Researcher: A proline sits within a helix at the heart of this site, on a bacterial YCII-related domain-containing protein. The binder is an antibody Fv, numbered sequentially along each chain.

The target sequence is MKFFLIELEYLVPLEKLDQAVPAHREFLQTLYDIGTLLLSGPKEPRNGGMIIAKSISLEKISETMKEDPFAKLGYANYKYTEFHPVKHQTFLKSWLES

The starting Fv is VH: EVQLVESGGGLVQPGGSLRLSCAASGFSSSDYYYHWVRQAPGKGLEWVASILPGESYISYADSVKGRFTISADTSKNTAYLQMNSLRAEDTAVYYCARAEQTSGGFTSGYLAYWGQGTLVTVSS VL: DIQMTQSPSSLSASVGDRVTITCRASQSIINFFAWYQQKPGKAPKLLIYSASKLQSGVPSRFSGSRSGTDFTLTISSLQPEDFATYYCQQSFLLPLTFGQGTKVEIK

Predicted complex (target, then binder):
């Protein structure tokens, strides 16, 4: 199991982006439901977003994220950084090990 | 039990104002979209406005921009629709709606919960 | 805005009939699509979400399918309580938009 920071950079004005936010949140929910995502949210300032995910590979998680409405519409770029969560709060252990 | 209850509808003259309320109960979180959807007599459904209170995302239909203001009070689990400069074409039943509650705390545009609606009549 | 074109505007059917209602989106909406049922004097009720997923508490005689931008609601064996107006809806982009409705009447 590998762990990723996924950073989104928005490519369109927030007014246009916000038209797709409900669909984007619905897409993310499908990944939360199967345990792929730990947490996500907009950056401050709101020029992008951050996602913490797990996957068997970069190839798999990047293919999965192509189904994001933001990706389908060309509204965001995605940057993937693999990291190793060697230190963490104990309550995260179940997510990290499942 | 999940409930949405609209109130504040009534008869008003063109150019008048009304404030609608949508009281929510039984939901576990305040980070859901509230949607207002209206239905003119004998007509279909038209989306009016949405708010995500925790993140302050607000959107309006072009037909109501500049006249209607959506807001929410998370401490009261209540959304509001302030309707100003009312026109005859605003005559409708106004529904409040929310998406299905999920374990991730996020919502969608699928309107699983609806109030019973409140009638707004704009007539001279 | 994404236009949702529903067909037919009305139909007459008998109890036990198989009923099919279609809805076409003016552009790709993937599966961000829902069906609603509305009875006179009542709020709409969500039947199908994500094009084909059955909402909790909805009878299994209702089903939804997608082929590209064409969406179909099927009632496999019409029951007396199914006489209502049905609306499709896209949730891909704001504004949320609905079809004009299909009234299902007793023959």
């Amino acid at each position: 199991m590998k762990f990723f920071l996924i950073e989104l950079e928005y490519l369109v004005p927030l007014e246009k982006l916000d038209q797709a936010v409900p669909a984007h949140r619905e897409f993310l929910q499908t990944l939360y439901d199967i345990g792929t995502l730990l947490l996500s949210g907009p950056k401050e300032p709101r020029n992008g977003g951050m996602i913490i995910a797990k996957s068997i590979s970069l190839e798999k998680i990047s293919e999965t994220m192509k189904e994001d409405p933001f990706a389908k519409l060309g509204y965001a770029n995605y940057k993937y950084t693999e990291f190793h969560p060697v230190k963490h709060q104990t309550f995260l252990k179940s997510w990290l090990e499942s | 039990e999940v409930q949405l209850v609209e109130s504040g509808g009534g008869l008003v003259q063109p150019g008048g104002s009304l404030r609608l309320s949508c009281a929510a109960s039984g939901f576990s979180s305040s980070d859901y979209y509230y949607h207002w959807v209206r239905q003119a007599p004998g007509k279909g459904l038209e989306w009016v406005a949405s708010i995500l209170p925790g993140e302050s995302y607000i959107s309006y239909a072009d037909s109501v921009k500049g006249r209607f203001t959506i807001s929410a009070d998370t401490s009261k689990n209540t959304a509001y629709l302030q309707m100003n400069s009312l026109r005859a074409e605003d005559t409708a039943v106004y529904y409040c709606a929310r998406a299905e509650q999920t374990s991730g705390g996020f919502t969608s545009g699928y309107l699983a919960y609806w109030g019973q609606g409140t009638l707004v009549t704009v007539s001279s | 805005d994404i236009q949702m074109t529903q067909s037919p505007s009305s139909l007459s059917a008998s109890v036990g009939d198989r009923v099919t209602i279609t809805c076409r989106a003016s552009q790709s909406i993937i599966n961000f699509f829902a069906w609603y049922q509305q009875k006179p004097g009542k709020a709409p009720k969500l039947l199908i979400y994500s094009a084909s997923k059955l909402q909790s508490g909805v009878p299994s005689r209702f089903s939804g399918s997608r082929s590209g931008t064409d969406f179909t609601l099927t009632i496999s064996s019409l029951q007396p309580e199914d006489f209502a107006t049905y609306y499709c809806q896209q949730s891909f982009l704001l504004p949320l938009t609905f079809g004009q409705g299909t009234k299902v009447e007793i023959k």

Modeller: All structures and binding effects here are inferred by computation, not observed. That proline, target P22, lies against heavy-chain Y33 and light-chain L94. The heavy chain also meets target R25, E26, Q29 and R46, while the light chain covers Q19, A20, A23, P69 and L73. Each mutant is compared with the template, the best design so far.

Researcher: In CDR-H3, heavy-chain S103 grazes target Q29 and D33, and G104 grazes Q29. Is S103D/G104L harmful or helpful to the complex?

Modeller: Neither; it is predicted to be roughly neutral, so the template stands. The leucine rests on target D33 and hydrogen-bonds to Q29 through its backbone, but the aspartate finds no lasting partner. Contacts around target E26 also shift, so gains and losses may cancel.

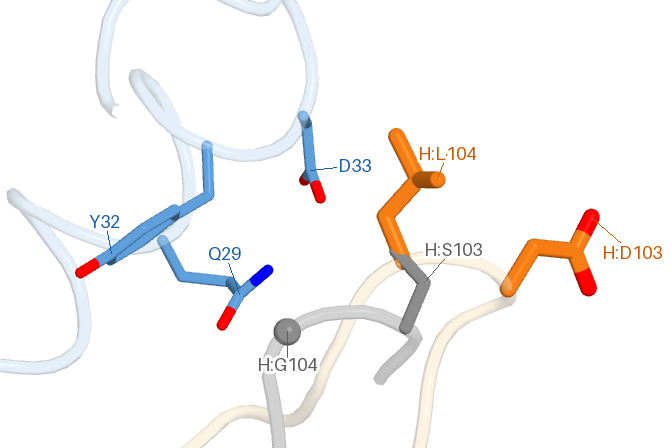
Heavy-chain S103D/G104L near target Q29, Y32 and D33, with the old binder overlaid on the new pose, old side chains gray, new ones orange and target residues blue. In every panel, a dashed line is a polar contact in that particular model; the text counts only contacts that most of the models share.

Researcher: In CDR-L3, light-chain F92 lies on target P69 and L73, L93 on Q19 and A20, and L94 on Q19 and P22, with a backbone hydrogen bond to Q19. Could F92D/L93Y/L94I weaken the interaction?

Modeller: Yes, predicted binding is far weaker, and the Fv has no reliable placement. A carboxylate facing proline and leucine is a plausible cause, though the three mutations cannot be separated.

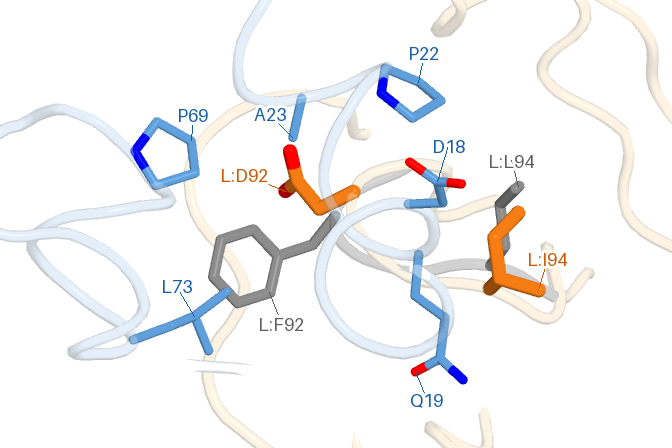
Light-chain F92D and L94I overlaid on the template's pose, beside target D18, Q19, P22, A23, P69 and L73.

Researcher: Heavy-chain D31, in CDR-H1, brushes target R25, while heavy-chain F106, in CDR-H3, leans on target R25 and Y32. Would you expect D31E/F106Y to loosen the hold?

Modeller: No, the modelled hold is about the same, and the template stays. The tyrosine retains the contact with target R25 but not Y32, and the glutamate engages nothing consistently. Both mutations preserve the basic chemistry, which may explain the tolerance.

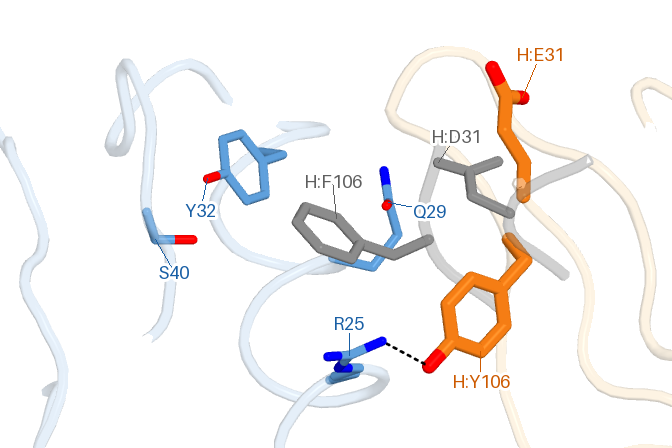
Heavy-chain D31E/F106Y with target R25, Q29, Y32 and S40.

Researcher: Back to light-chain F92 and L93, over target P69, L73, Q19 and A20. Does F92E/L93H harm or help?

Modeller: It is predicted to do great harm, leaving no dependable binding geometry. Two hydrophobic side chains become polar, and burying polar groups against largely nonpolar surface is costly. That is the likely reason, though neither mutation can be blamed alone.

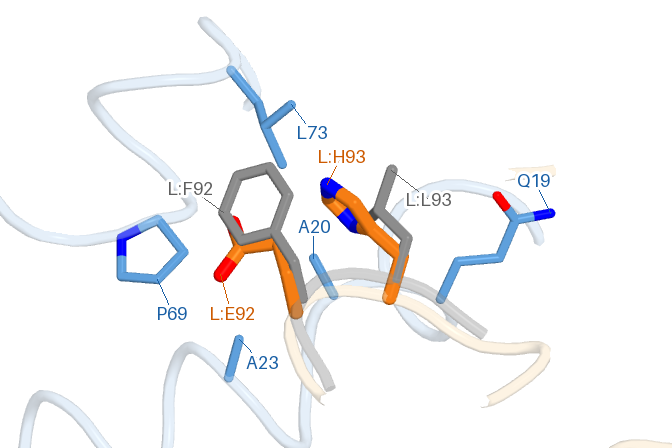
Light-chain F92E/L93H overlaid on the template's pose, beside target Q19, A20, A23, P69 and L73.

Researcher: Heavy-chain S103 only skims target Q29 and D33, and light-chain S91, in CDR-L3, skims A23. Might heavy-chain S103P with light-chain S91L weaken binding?

Modeller: Unlikely; the prediction is stronger binding, and this becomes the template. The contacts don't explain it, since the proline has no stable partner and the leucine still only skims target A23. Proline could stiffen its loop and leucine could fill space within the Fv, but both are guesses.

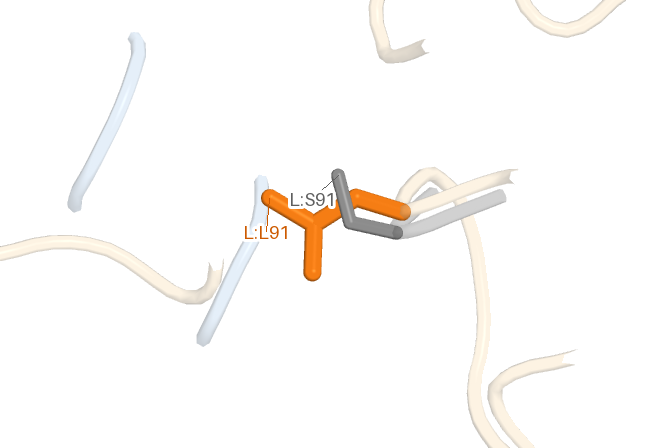
Light-chain S91L, with no target residue close enough to draw.

Researcher: Heavy-chain F106 now rests on target Q29 and Y32, P103 has no regular partner, and light-chain L94 holds target Q19 and P22. Would heavy-chain P103K/F106Y with light-chain L94F loosen the grip?

Modeller: Yes, the computed grip loosens, so these are dropped. The phenylalanine keeps the leucine's contacts, the tyrosine keeps only target Y32, and the lysine just reaches D33. Heavy-chain D31 even gains a salt bridge to target R25. Lost proline rigidity or extra bulk at light-chain 94 might be responsible.

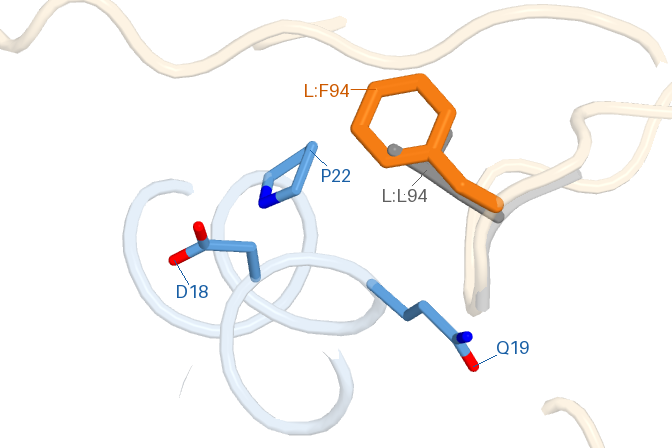
Light-chain L94F with target D18, Q19 and P22.

Researcher: Heavy-chain F106 still lies on target Q29 and Y32, and S108 grazes target E26. In CDR-L1, light-chain I30 touches target K72. Is heavy-chain F106R/S108T with light-chain I30Q harmful or helpful?

Modeller: Helpful, by prediction, and it is the new template. The glutamine keeps target K72 and adds a hydrogen bond to the backbone of E67, which isoleucine's side chain cannot make. The arginine and threonine only brush target D33 and E26, respectively, while heavy-chain D31 forms a salt bridge with target R25. These polar links may help, but the credit belongs to the set.

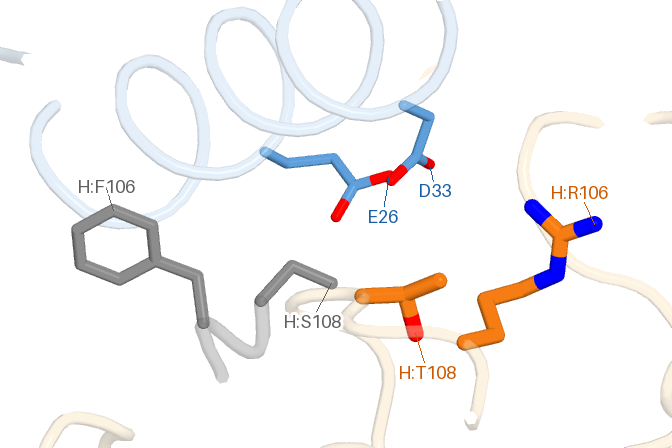
Heavy-chain F106R/S108T near target E26 and D33, with the old binder overlaid on the new pose.

Researcher: Heavy-chain Y57, in CDR-H2, lies against target V21 and R46 and hydrogen-bonds to R46. Heavy-chain Y32 has no fixed contact, and light-chain L91 grazes target A23. Could heavy-chain Y32W/Y57N with light-chain L91E weaken the interaction?

Modeller: Yes, severely in the prediction, and the Fv docks differently. The tryptophan lands on target K72 and L73, the asparagine near A23 and P69, and the glutamate pairs with K16. Losing the tyrosine's broad ring, or putting charge at light-chain 91, may undermine the original arrangement.

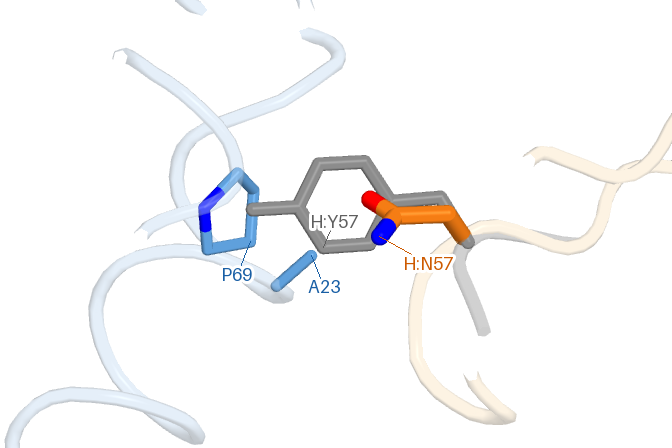
Heavy-chain Y57N near target A23 and P69, with the old binder overlaid on the new pose.

Researcher: Heavy-chain L52, in CDR-H2, rests on target R25, and heavy-chain T107 on target Q29. Light-chain Q30 engages target E67 and K72. Would you expect heavy-chain L52D/T107S with light-chain Q30M to loosen the hold?

Modeller: Yes, a looser hold is expected, and the template is kept. The aspartate forms a salt bridge with target R25, but heavy-chain D31 loses its own. The methionine touches target E67 and K72 without the hydrogen bond, and the serine leaves Q29. Heavy-chain G109 also loses its bond to target E26, so one new ion pair apparently fails to cover several losses.

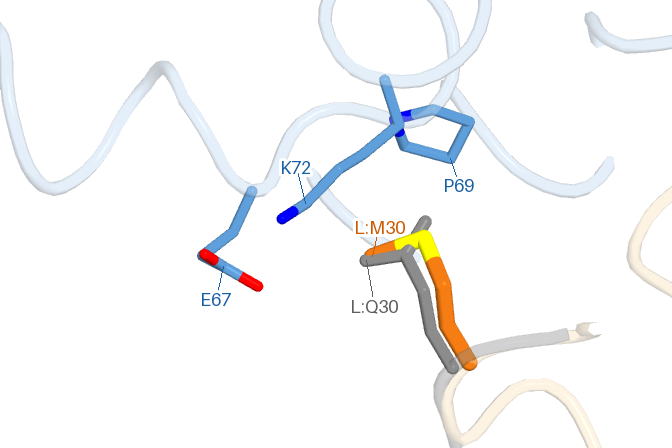
Light-chain Q30M with target E67, P69 and K72.

Researcher: Light-chain F32, in CDR-L1, sits on target A23, E26 and P69, and light-chain L93 on target Q19, A20 and L73. Heavy-chain E55, in CDR-H2, brushes target P42. Is heavy-chain E55I with light-chain F32Y/L93E a help or a harm?

Modeller: A large predicted harm, with no trustworthy model of the complex. A charge at light-chain 93 or an added hydroxyl at light-chain 32 could disrupt the nonpolar packing, though the heavy-chain mutation may contribute too.

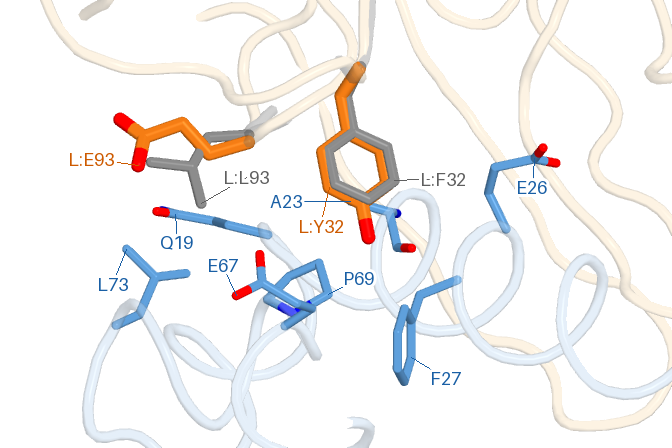
Light-chain F32Y/L93E overlaid on the template's pose, beside target Q19, A23, E26, F27, E67, P69 and L73.

Researcher: Heavy-chain D31 holds target R25 by a salt bridge and a backbone hydrogen bond, and light-chain F92 covers target P69 and L73. Could heavy-chain D31N with light-chain F92M weaken binding?

Modeller: Yes, predicted binding weakens, so neither is kept. The uncharged asparagine lets go of target R25, and the heavy-chain G109 bond to target E26 disappears. The methionine still covers target P69 and L73, perhaps less snugly than a ring. Either mutation could account for the drop.

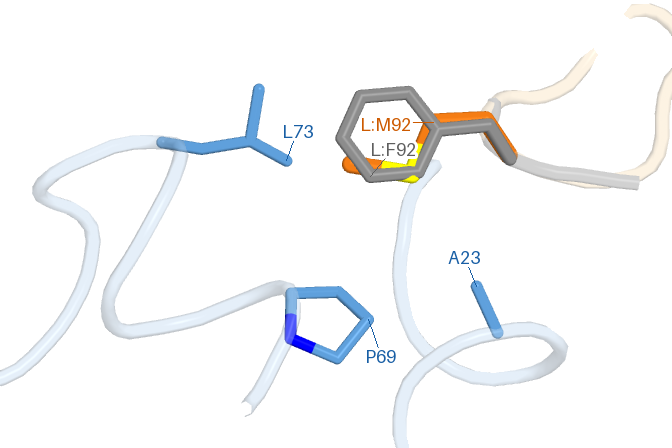
Light-chain F92M with target A23, P69 and L73.

Researcher: Heavy-chain G109, in CDR-H3, hydrogen-bonds to target E26 through its backbone. Would G109I loosen the hold?

Modeller: No, the modelled hold tightens, making this the template. The isoleucine packs against target P22 and E26. Heavy-chain T107 and the T108 backbone now hydrogen-bond to target E26, and T108 also meets target Q29. This single mutation earns the credit, probably by filling space that glycine leaves empty and settling the loop.

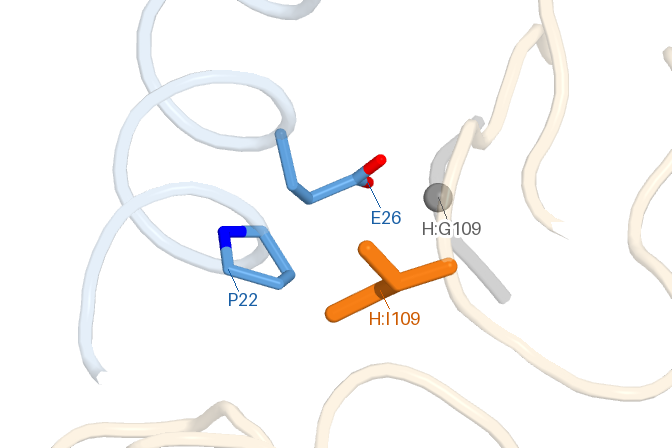
Heavy-chain G109I with target P22 and E26.

Researcher: Light-chain L93 spans target Q19, A20 and L73. Is L93V harmful or helpful?

Modeller: Harmful in the prediction, so leucine stays. Valine reaches only target A20, and neighbouring light-chain L94 slips off target P22. A new salt bridge from heavy-chain R106 to target D33 does not compensate. Being hydrophobic seems insufficient here; the side chain also needs leucine's reach.

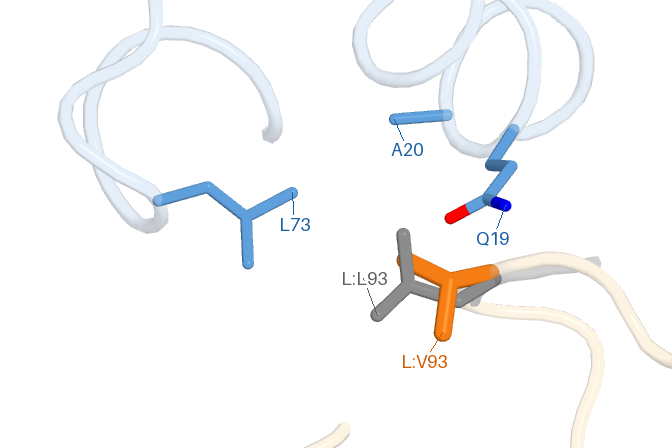
Light-chain L93V with target Q19, A20 and L73.

Researcher: Heavy-chain E55 pairs with target R25 in the starting design, but has no persistent contact in this template. Could E55D weaken the interaction?

Modeller: Unlikely; predicted binding stays similar, and the template is unchanged. The shorter acid merely grazes target R25, suggesting this position now carries little of the interface.

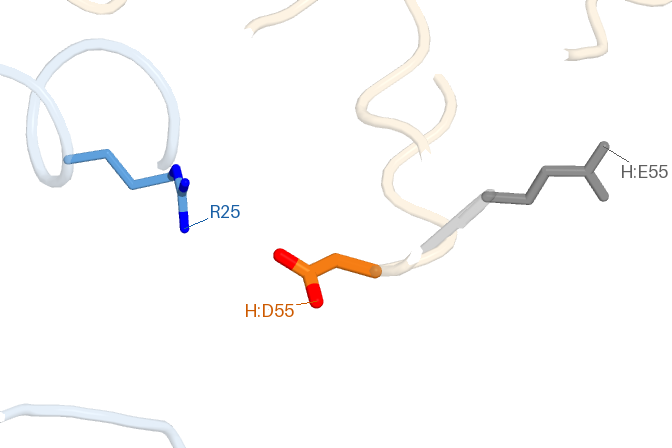
Heavy-chain E55D near target R25, with the old binder overlaid on the new pose.

Researcher: Heavy-chain S29, in CDR-H1, makes no regular target contact, and heavy-chain L52 leans on target R25. Would you expect S29I/L52D to loosen the grip?

Modeller: Yes, the computed grip loosens, and both are discarded. The isoleucine finds no partner. The aspartate again pairs with target R25 as heavy-chain D31 loses that bridge, so the acids may compete. Despite some new hydrogen bonds, heavy-chain Y33 and Y57 lose their packing on target P22 and R46, respectively.

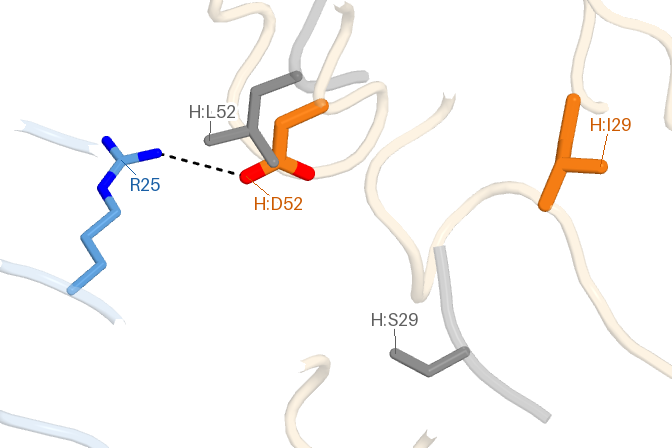
Heavy-chain S29I/L52D with target R25.

Researcher: Neither heavy-chain S28, in CDR-H1, nor G104, in CDR-H3, consistently touches the target. Does S28T/G104T harm or help?

Modeller: Neither; it is predicted to be roughly neutral and is not adopted. Both threonines remain unengaged, which probably explains the indifference.

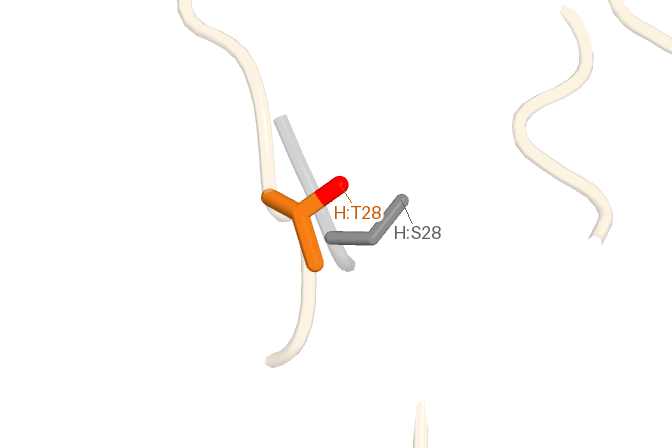
Heavy-chain S28T, with no target residue close enough to draw.

Researcher: Which design is best overall?

Modeller: The one carrying heavy-chain S103P/F106R/S108T/G109I and light-chain I30Q/S91L. It is predicted to bind far better than the start, with a confidently modelled interface.

Its sequence is VH: EVQLVESGGGLVQPGGSLRLSCAASGFSSSDYYYHWVRQAPGKGLEWVASILPGESYISYADSVKGRFTISADTSKNTAYLQMNSLRAEDTAVYYCARAEQTPGGRTTIYLAYWGQGTLVTVSS VL: DIQMTQSPSSLSASVGDRVTITCRASQSIQNFFAWYQQKPGKAPKLLIYSASKLQSGVPSRFSGSRSGTDFTLTISSLQPEDFATYYCQQLFLLPLTFGQGTKVEIK

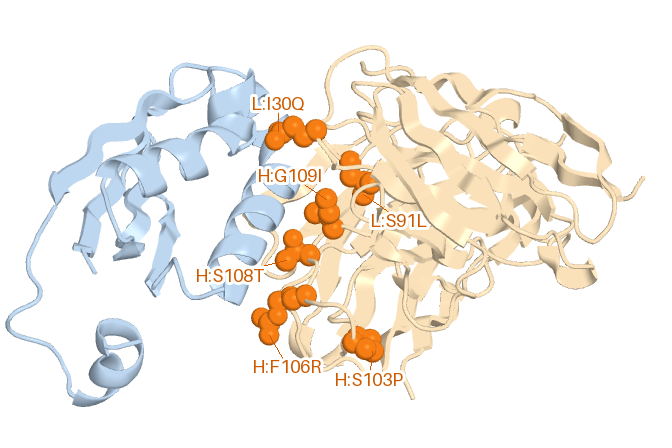
The whole final complex, with the target pale blue, the binder pale orange and side chains that differ from the start as orange spheres.

Researcher: What does this target want from a binder?

Modeller: The predictions favor hydrophobic cover for target P22, A20, A23, P69 and L73, supplied by light-chain F32, F92, L93 and L94 and heavy-chain Y33 and I109. The clearest single-position evidence supports isoleucine over glycine at heavy-chain 109 and leucine over valine at light-chain 93.

Around that core, the favored design has an acid at heavy-chain 31 and a leucine at 52 for target R25, an aromatic at heavy-chain 57 for target V21 and R46, and hydrogen-bonding threonines at heavy-chain 107 and 108 for target E26. Light-chain Q30 offers an amide to the target E67 backbone.

The predictions argue against acids at light-chain 91 through 93 or heavy-chain 52, and against shrinking heavy-chain Y57, although those mutations all come in combinations. A new salt bridge is no assurance of better predicted binding when packing is lost elsewhere.